# Designing a minibinder against gamma-glutamylcyclotransferase

The target is a bacterial gamma-glutamylcyclotransferase, shown here as the sequence that was modelled, which may be one domain of the protein.

Target sequence: MKYFAYGSNMSLLRLRARVPSAERIGRFTLVEHALRFHKWSKKDQSAKCDALFTGNPGDVVIGALFEIPRSEKGPLDRAEGLGFGYEEKRVTVTDALENSVDAFTYCATSTDPSLLPHSWYLNHVIVGAKETGVPADYLDAISATPSQEDPDRKRDARERAIYD

The starting design is a 79-residue minibinder.

Starting binder sequence: DDDRDAAAERFLRALERLADRYADHDPAYQEALDFAREIAESGDLSAAAFDLIEYIISLFESGSSAEDIERFLDDMDDA

The predicted pose of the binder on its target:
């Protein structure tokens, strides 16, 4: 199955904690969508990524396409909280050679634009964006995203330590 | 809708029994049960939300460690 990741799951190391058999295909673009850090994480009251449909041809989300086995789709859905803050969306994404691929992704169903991402979550998105090879201006916009420190310092340390 | 309400009530009773059983255990157990309760109380249980609650209950029934439950909660990625 083709999975389009545009947030923290662009980091292959992070994705493989949930989908051990995940394989990177490459960098792809989802048009008429904009990257937002506004999905409401009710478990920790922070913001997570969303690919917001805008309908504007100038809006793009840049992400990584992965191949995953069907047997690992259920575990990924549960890890994403499918049905509680995210829905599955079928999308068509394109590479730099204009090849189109049909994939699934997750889009927010609960949003709060007043929330900030935790700095450890933003770090996963930055690492994943670098691994994906997104353009420098796209990476700079991600890196400039306001964030907050997680009051759970054990979680912060654990989430950052996966790259050690 | 009556069937979904009945399912939500069954989940809430099962979660309450687990909360009582794990009352003096690692806080990670109560965190997972509180999360499952919030899903069950959200008022519109999709098939995916139902599966997520059942999966959380199954972690307790299979004897998952507090560390494994804490990892599940912390690794819940929101895209």
């Amino acid at each position: 199955m083709k999975y389009f990741a545009y947030g923290s799951n662009m980091s292959l190391l992070r994705l493989r904690a949930r989908v051990p058999s995940a394989e990177r295909i490459g960098r792809f673009t989802l048009v008429e969508h904009a990257l937002r850090f506004h999905k409401w994480s009710k478990k920790d009251q922070s913001a997570k990524c969303d690919a917001l449909f805008t309908g504007n041809p100038g809006d793009v989300v840049i992400g990584a396409l992965f191949e995953i086995p069907r047997s690992e789709k259920g575990p990924l859905d549960r890890a994403e909280g499918l049905g509680f803050g995210y829905e599955e969306k079928r999308v068509t994404v394109t590479d730099a050679l204009e090849n189109s691929v049909d994939a699934f992704t997750y889009c927010a169903t609960s949003t709060d634009p007043s929330l900030l991402p935790h700095s450890w979550y933003l770090n996963h998105v930055i690492v994943g964006a670098k691994e994906t090879g997104v353009p420098a201006d796209y990476l700079d916009a991600i890196s400039a995203t306001p964030s907050q420190e997680d009051p759970d310092r054990k979680r912060d340390a654990r989430e950052r330590a996966i790259y050690d | 809708d009556d069937d979904r309400d009945a399912a939500a009530e069954r989940f809430l009773r099962a979660l309450e029994r687990l909360a009582d059983r794990y009352a003096d255990h690692d806080p990670a157990y109560q965190e997972a049960l509180d999360f499952a309760r919030e899903i069950a109380e959200s008022g519109d249980l999709s098939a995916a939300a139902f599966d997520l609650i059942e999966y959380i209950i199954s972690l307790f029934e299979s004897g998952s460690s507090a560390e494994d439950i804490e990892r599940f909660l912390d690794d819940m990625d929101d895209a």

Every structure and every outcome that follows was computed; nobody measured binding for any of these proteins.

## The last helix and the C-terminal tail

We began on the binder's helix 4 with the edit E70D. This mutant was predicted to bind about as well as the template, so the template kept E70. In the template, binder E70 formed salt bridges with target K154 and R158. The aspartate made only slight contact with R158, and binder R71 now sat near that same arginine, positive beside positive. Aspartate carries the same charge on a shorter side chain, which probably explains the weaker reach. The prediction hardly moved, which suggests that these particular salt bridges were not carrying much of the binding.

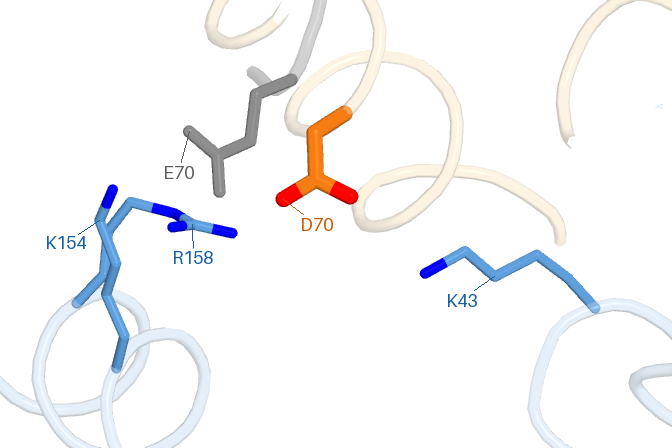
E70D in close-up, with the old side chain in gray, the new one in orange and target residues K43, K154 and R158 in blue. These views use one predicted model apiece and draw its polar contacts as dashes; the discussion ignores those that don't recur across predictions.

Next came the binder's final residue, in the loop after helix 4, with the edit A79P. It ranked lower than the template and was dropped. The original alanine was busy for its size: its backbone paired with the backbone of target S8, it made a backbone hydrogen bond to E80, and its small side chain lay against Y86. The proline could not be placed reliably in the model, so its own contacts can't be read. A reasonable inference is that the bulkier, more rigid residue didn't fit where alanine had paired so closely.

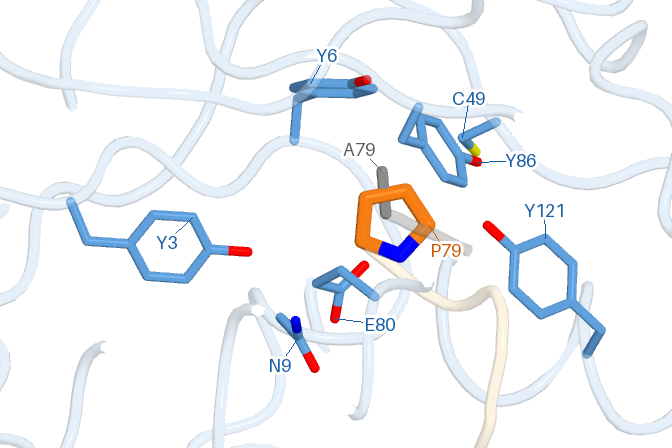
A79P in close-up, with target residues Y3, Y6, N9, C49, E80, Y86 and Y121.

The following mutant returned to helix 4 with L73E. The model predicted it to bind worse, and L73 stayed. That leucine had only a light contact with target K43. On charge alone, a glutamate facing a lysine sounds attractive, but the new side chain had no dependable position, so no salt bridge could be claimed. The contacts don't explain the drop.

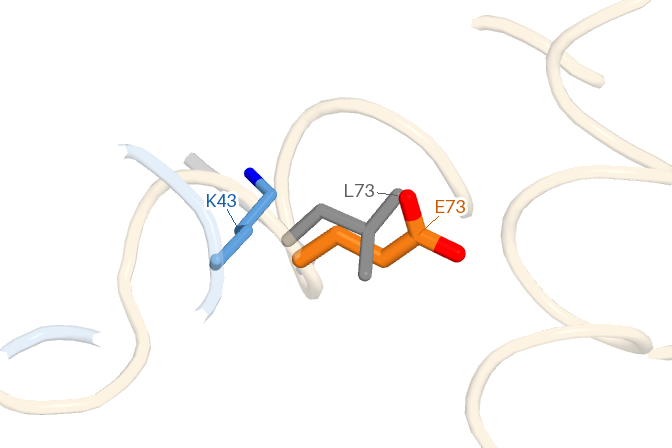
L73E in close-up, with target residue K43.

## Helix 2, and the tail once more

On helix 2 we tried I39V. The edit was predicted to be tolerated, with no real change in rank, and the template stayed as it was. Binder I39 lay against target F84, and so did the valine. Around it, binder S42 moved onto F84 while L52 gave up its packing on G81. Valine is slightly smaller than isoleucine but just as greasy, which is probably why F84 accepted either one.

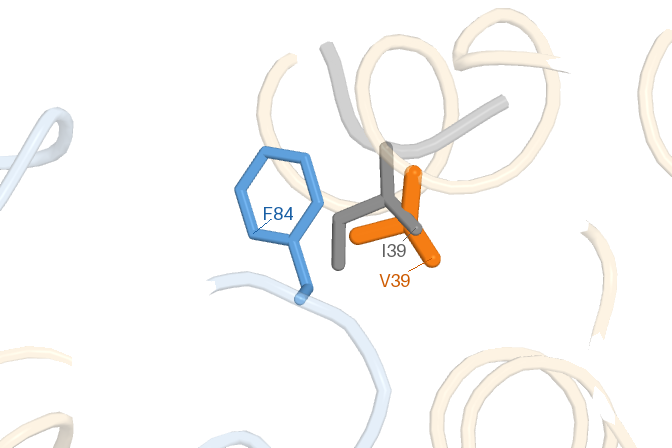
I39V in close-up, with target residue F84.

Then we went back to the tail, one residue before the end, for D78S. This mutant was much more likely to bind, by the model, and it became the new template. Before the edit, D78 only grazed target K48, E80, Y86 and Y121. Afterwards, S78 paired backbone to backbone with S8, made backbone hydrogen bonds to S8, E80 and Y121, and used its side chain to hydrogen-bond with R14 and R18.

The neighborhood shifted too. Binder E31 formed a salt bridge with K43, F72 settled on R78, and D77 lay against Y86, while A79 lost its backbone pairing with S8. One likely reason for the gain is that a small, neutral, polar serine suits this spot better than an aspartate held close to the negative charge of target E80.

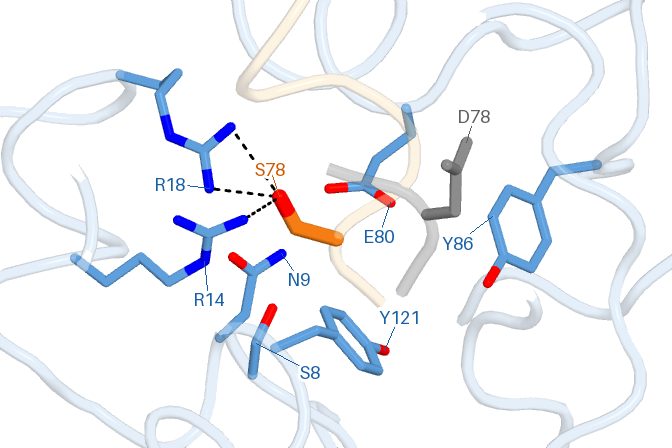
D78S in close-up, with target residues S8, N9, R14, R18, E80, Y86 and Y121.

## Where helix 4 meets the tail

With S78 in place, we turned to helix 4 and the edit F72W. The swap left the predicted binding essentially unchanged, and F72 was kept. Both side chains lay against target R78. The tryptophan mutant gained a backbone hydrogen bond from binder L73 to K43 and lost the salt bridge between binder E31 and K43. Since one flat aromatic ring replaced another, the contact with the arginine was probably preserved in kind.

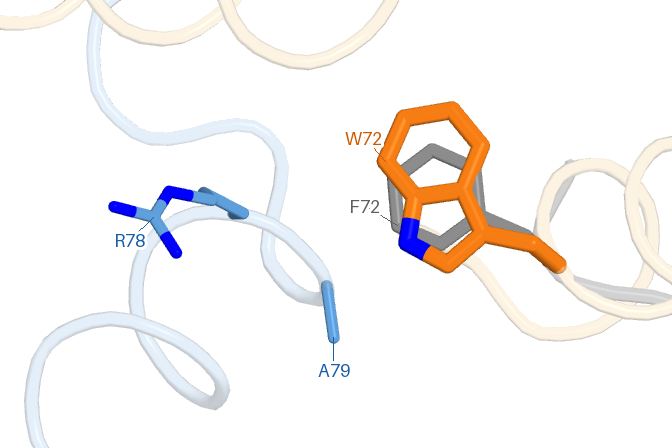
F72W in close-up, with target residues R78 and A79.

A few residues on, in the loop, the edit was M76L. It was predicted to bind more weakly, so the methionine stayed. M76 had packed against target A79; the leucine lay on K43 instead. Other contacts rearranged in both directions: binder E70 regained a salt bridge with R158, but D51 lost its salt bridge with R78, and F72 came away from R78. With so much moving at once, we can't say which change mattered. Leucine is about as hydrophobic as methionine, so greasiness alone doesn't account for the result.

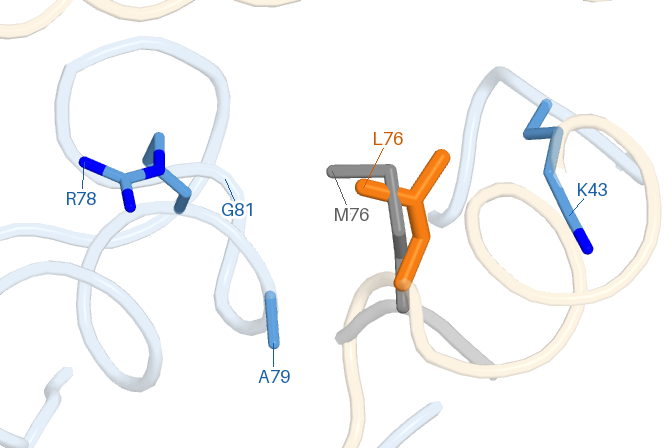
M76L in close-up, with target residues K43, R78, A79 and G81.

## The end of helix 2, and the final residue

Near the end of helix 2 came the edit S42E. This mutant ranked higher than the template and replaced it. Binder S42 had made only a faint contact with target F84. The new glutamate, binder E42, formed a salt bridge with the target lysine that happens to share its number, K42. Nearby, binder D44 also paired backbone to backbone with G83 and packed against it. The simplest inference is opposite charges: a negative side chain suits this lysine-bearing stretch of the target better than a short neutral one.

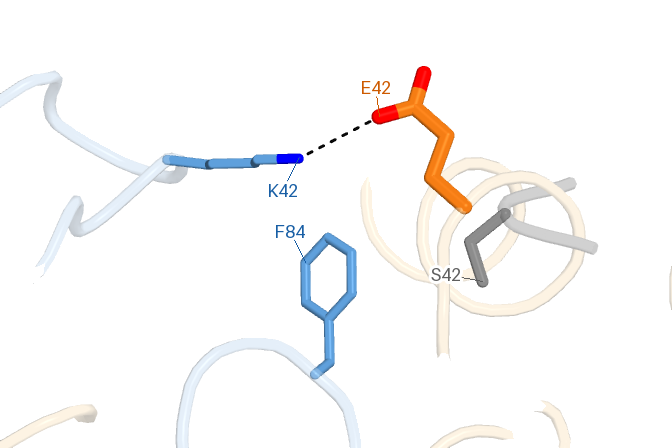
S42E in close-up, with target residues K42 and F84.

We then revisited the last residue with A79R. The edit was predicted to be severely damaging, and the template kept its alanine. By this stage A79 packed on target Y6 and Y86, paired backbone to backbone with G7, and made a backbone hydrogen bond to E80.

The arginine looked well connected. It formed a salt bridge with E80, hydrogen-bonded to Y3, and packed on N9, E80 and Y86. But the backbone pairing with G7 and the contact with Y6 were gone, and binder D51 lost its salt bridge with R78. Alongside the proline result, this suggests that the position favors a small side chain, and that a new salt bridge doesn't make up for losing that fit.

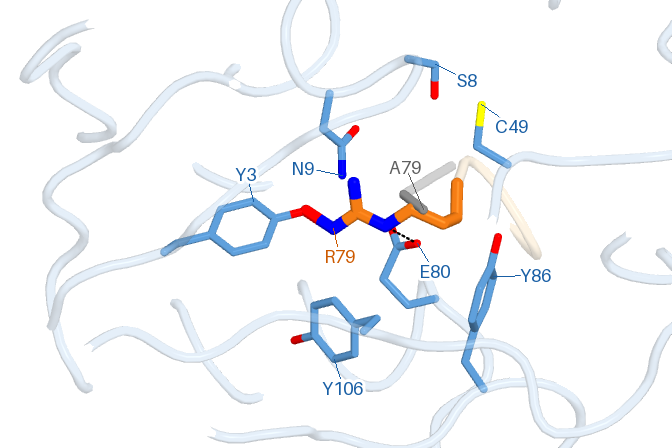
A79R in close-up, with target residues Y3, S8, N9, C49, E80, Y86 and Y106.

## Helix 3, then the outer part of helix 4

On helix 3 the edit was Y55Q. By the model, this mutant was far less likely to bind, and Y55 was retained. The tyrosine had packed on target R78, whereas the glutamine had no reliable position. Glutamine is polar and has no ring, so the likely loss is the broad aromatic surface that had rested against the arginine.

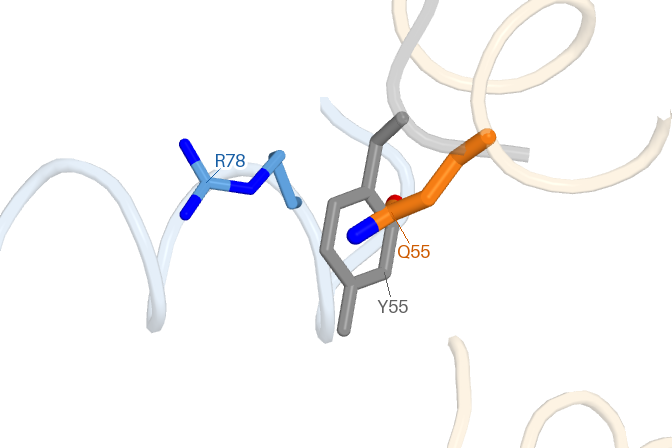
Y55Q in close-up, with target residue R78.

Back on helix 4, we tried R71I. The edit was predicted to be advantageous, and it joined S78 and E42 in the template. Binder R71 had packed on target R158, placing two positive charges side by side. The isoleucine still packed on R158 but brought no charge. Relief from that repulsion, with the packing kept, is the likely explanation.

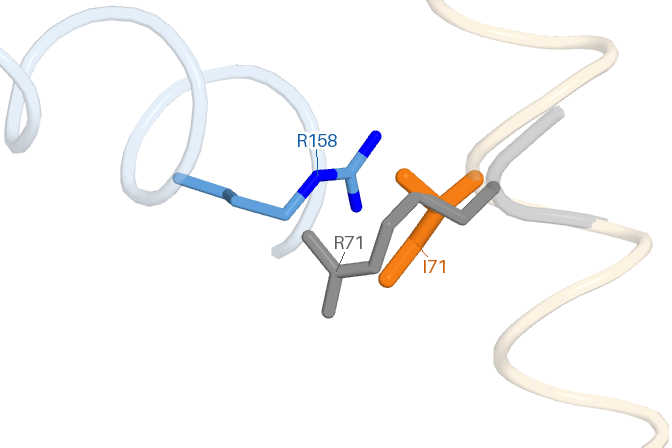
R71I in close-up, with target residue R158.

Toward the end of the same helix came D75G. It was predicted to bind much more weakly, and D75 stayed. This is a puzzling one. The aspartate sat near target E159, negative beside negative, so removing it might have been expected to help. The backbone hydrogen bond to R18 even survived. Farther away, though, binder D44 and A49 both lost their contacts with G83. Those losses accompany the drop, but the contacts don't show why an edit at position 75 would cause them.

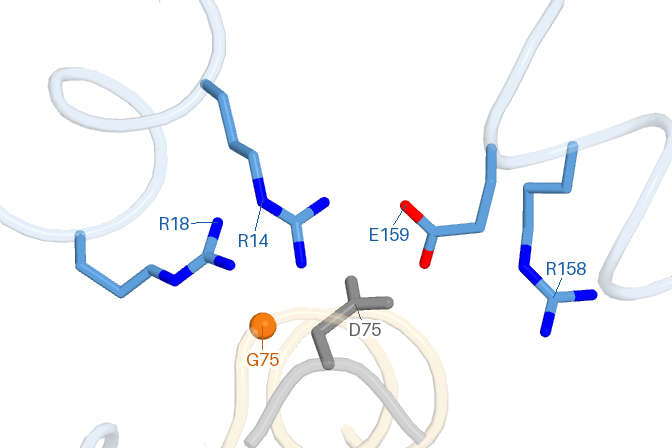
D75G in close-up, with target residues R14, R18, R158 and E159.

## The loop after helix 4, and a site away from the target

M76L was tried again, now on the template carrying S78, E42 and I71. Once more it ranked lower, and M76 stayed. This time the leucine kept the packing on target A79, so losing that contact can't be the general reason. Methionine was preferred in both backgrounds, and the contacts don't tell us why.

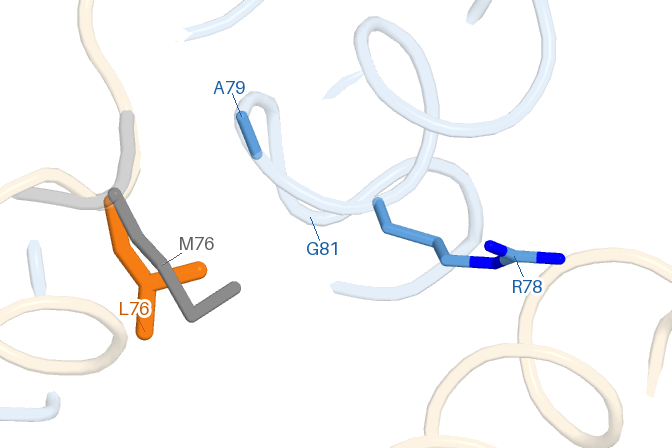
M76L on the later template in close-up, with target residues R78, A79 and G81.

For D24G we moved to a binder loop. The predicted binding stayed about level, and the template kept D24. Neither residue had a steady contact with the target, so a neutral result fits.

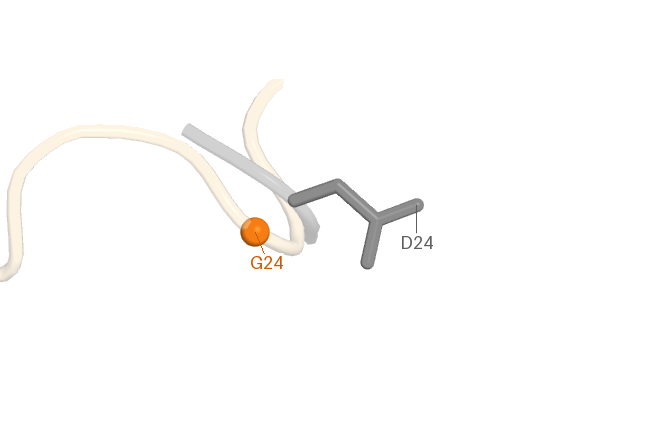
D24G in close-up, with no target residue close enough to be drawn.

Position 76 came up again with M76D. This edit was predicted to be strongly damaging and was not carried forward. The aspartate made only light contact with target R14, R18, K48 and A79, despite the positive charges nearby. Binder D75 gained a salt bridge with R18, but I71 came off R158 and F72 came off R78. Putting a charged side chain where a hydrophobic one had packed on A79 is the probable fault.

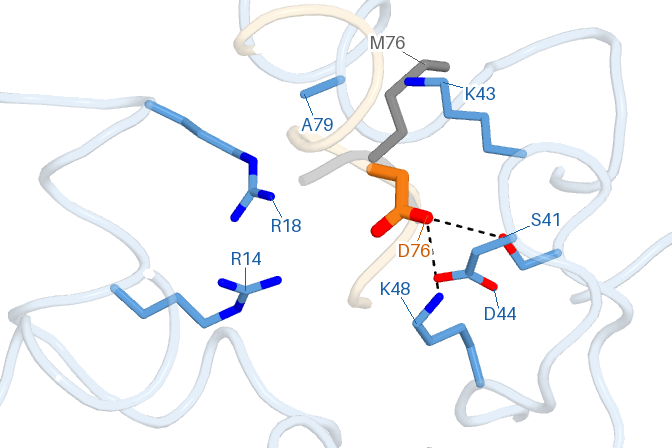
M76D in close-up, with target residues R14, R18, S41, K43, D44, K48 and A79.

Finally, F72Y returned to helix 4. It was predicted to be tolerated, with no meaningful change, and F72 remained. The tyrosine touched target R18, R78 and A79 only lightly, where phenylalanine had packed on R78. Like the tryptophan, it kept an aromatic ring at this position, which may be what matters most here.

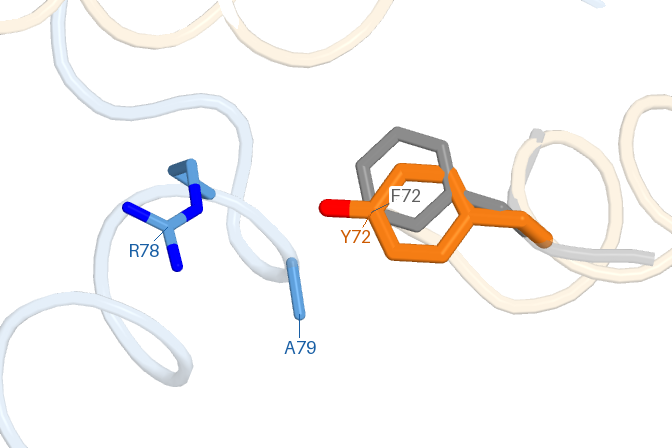
F72Y in close-up, with target residues R78 and A79.

## The design that came out on top

The best-ranked design carried three edits, S42E, R71I and D78S, and was predicted to bind far better than the starting design.

Final binder sequence: DDDRDAAAERFLRALERLADRYADHDPAYQEALDFAREIAEEGDLSAAAFDLIEYIISLFESGSSAEDIEIFLDDMDSA

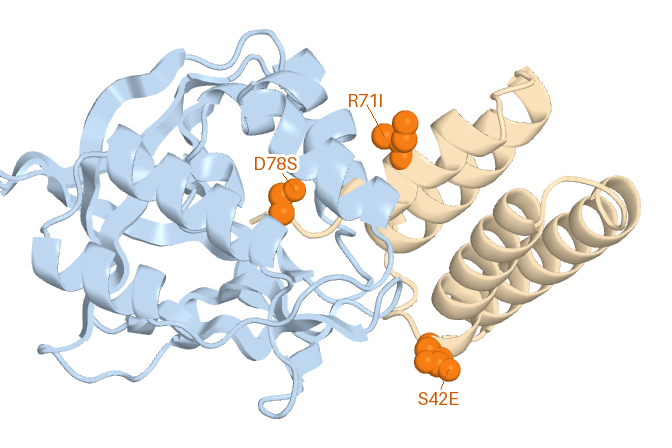
The whole final complex, with the target in pale blue, the binder in pale orange and the side chains that differ from the start as orange spheres.

## What this target wants from a binder

The predictions favor a tail that lies close to the target. Position 78 did best with a small, neutral, polar serine among target S8, R14, R18, E80 and Y121. Position 79 favored alanine; both proline and arginine ranked lower. At 76, methionine outranked leucine twice and aspartate by a wide margin, so a charge there is best avoided.

Around target R78, the model favored aromatic side chains. Y55 was costly to replace with glutamine, while position 72 accepted phenylalanine, tryptophan or tyrosine. Beside R158, an uncharged, hydrophobic residue at 71 was preferred to arginine. Near K42, a negative residue at 42 was favored, and F84 accepted either isoleucine or valine from position 39.

Opposite charge was no guarantee, however. Shortening E70 cost little despite its lost salt bridges, a glutamate at 73 was disfavored beside K43, and the arginine at 79 failed to help even with a salt bridge to E80. D75 is worth keeping, though the reason remains unclear.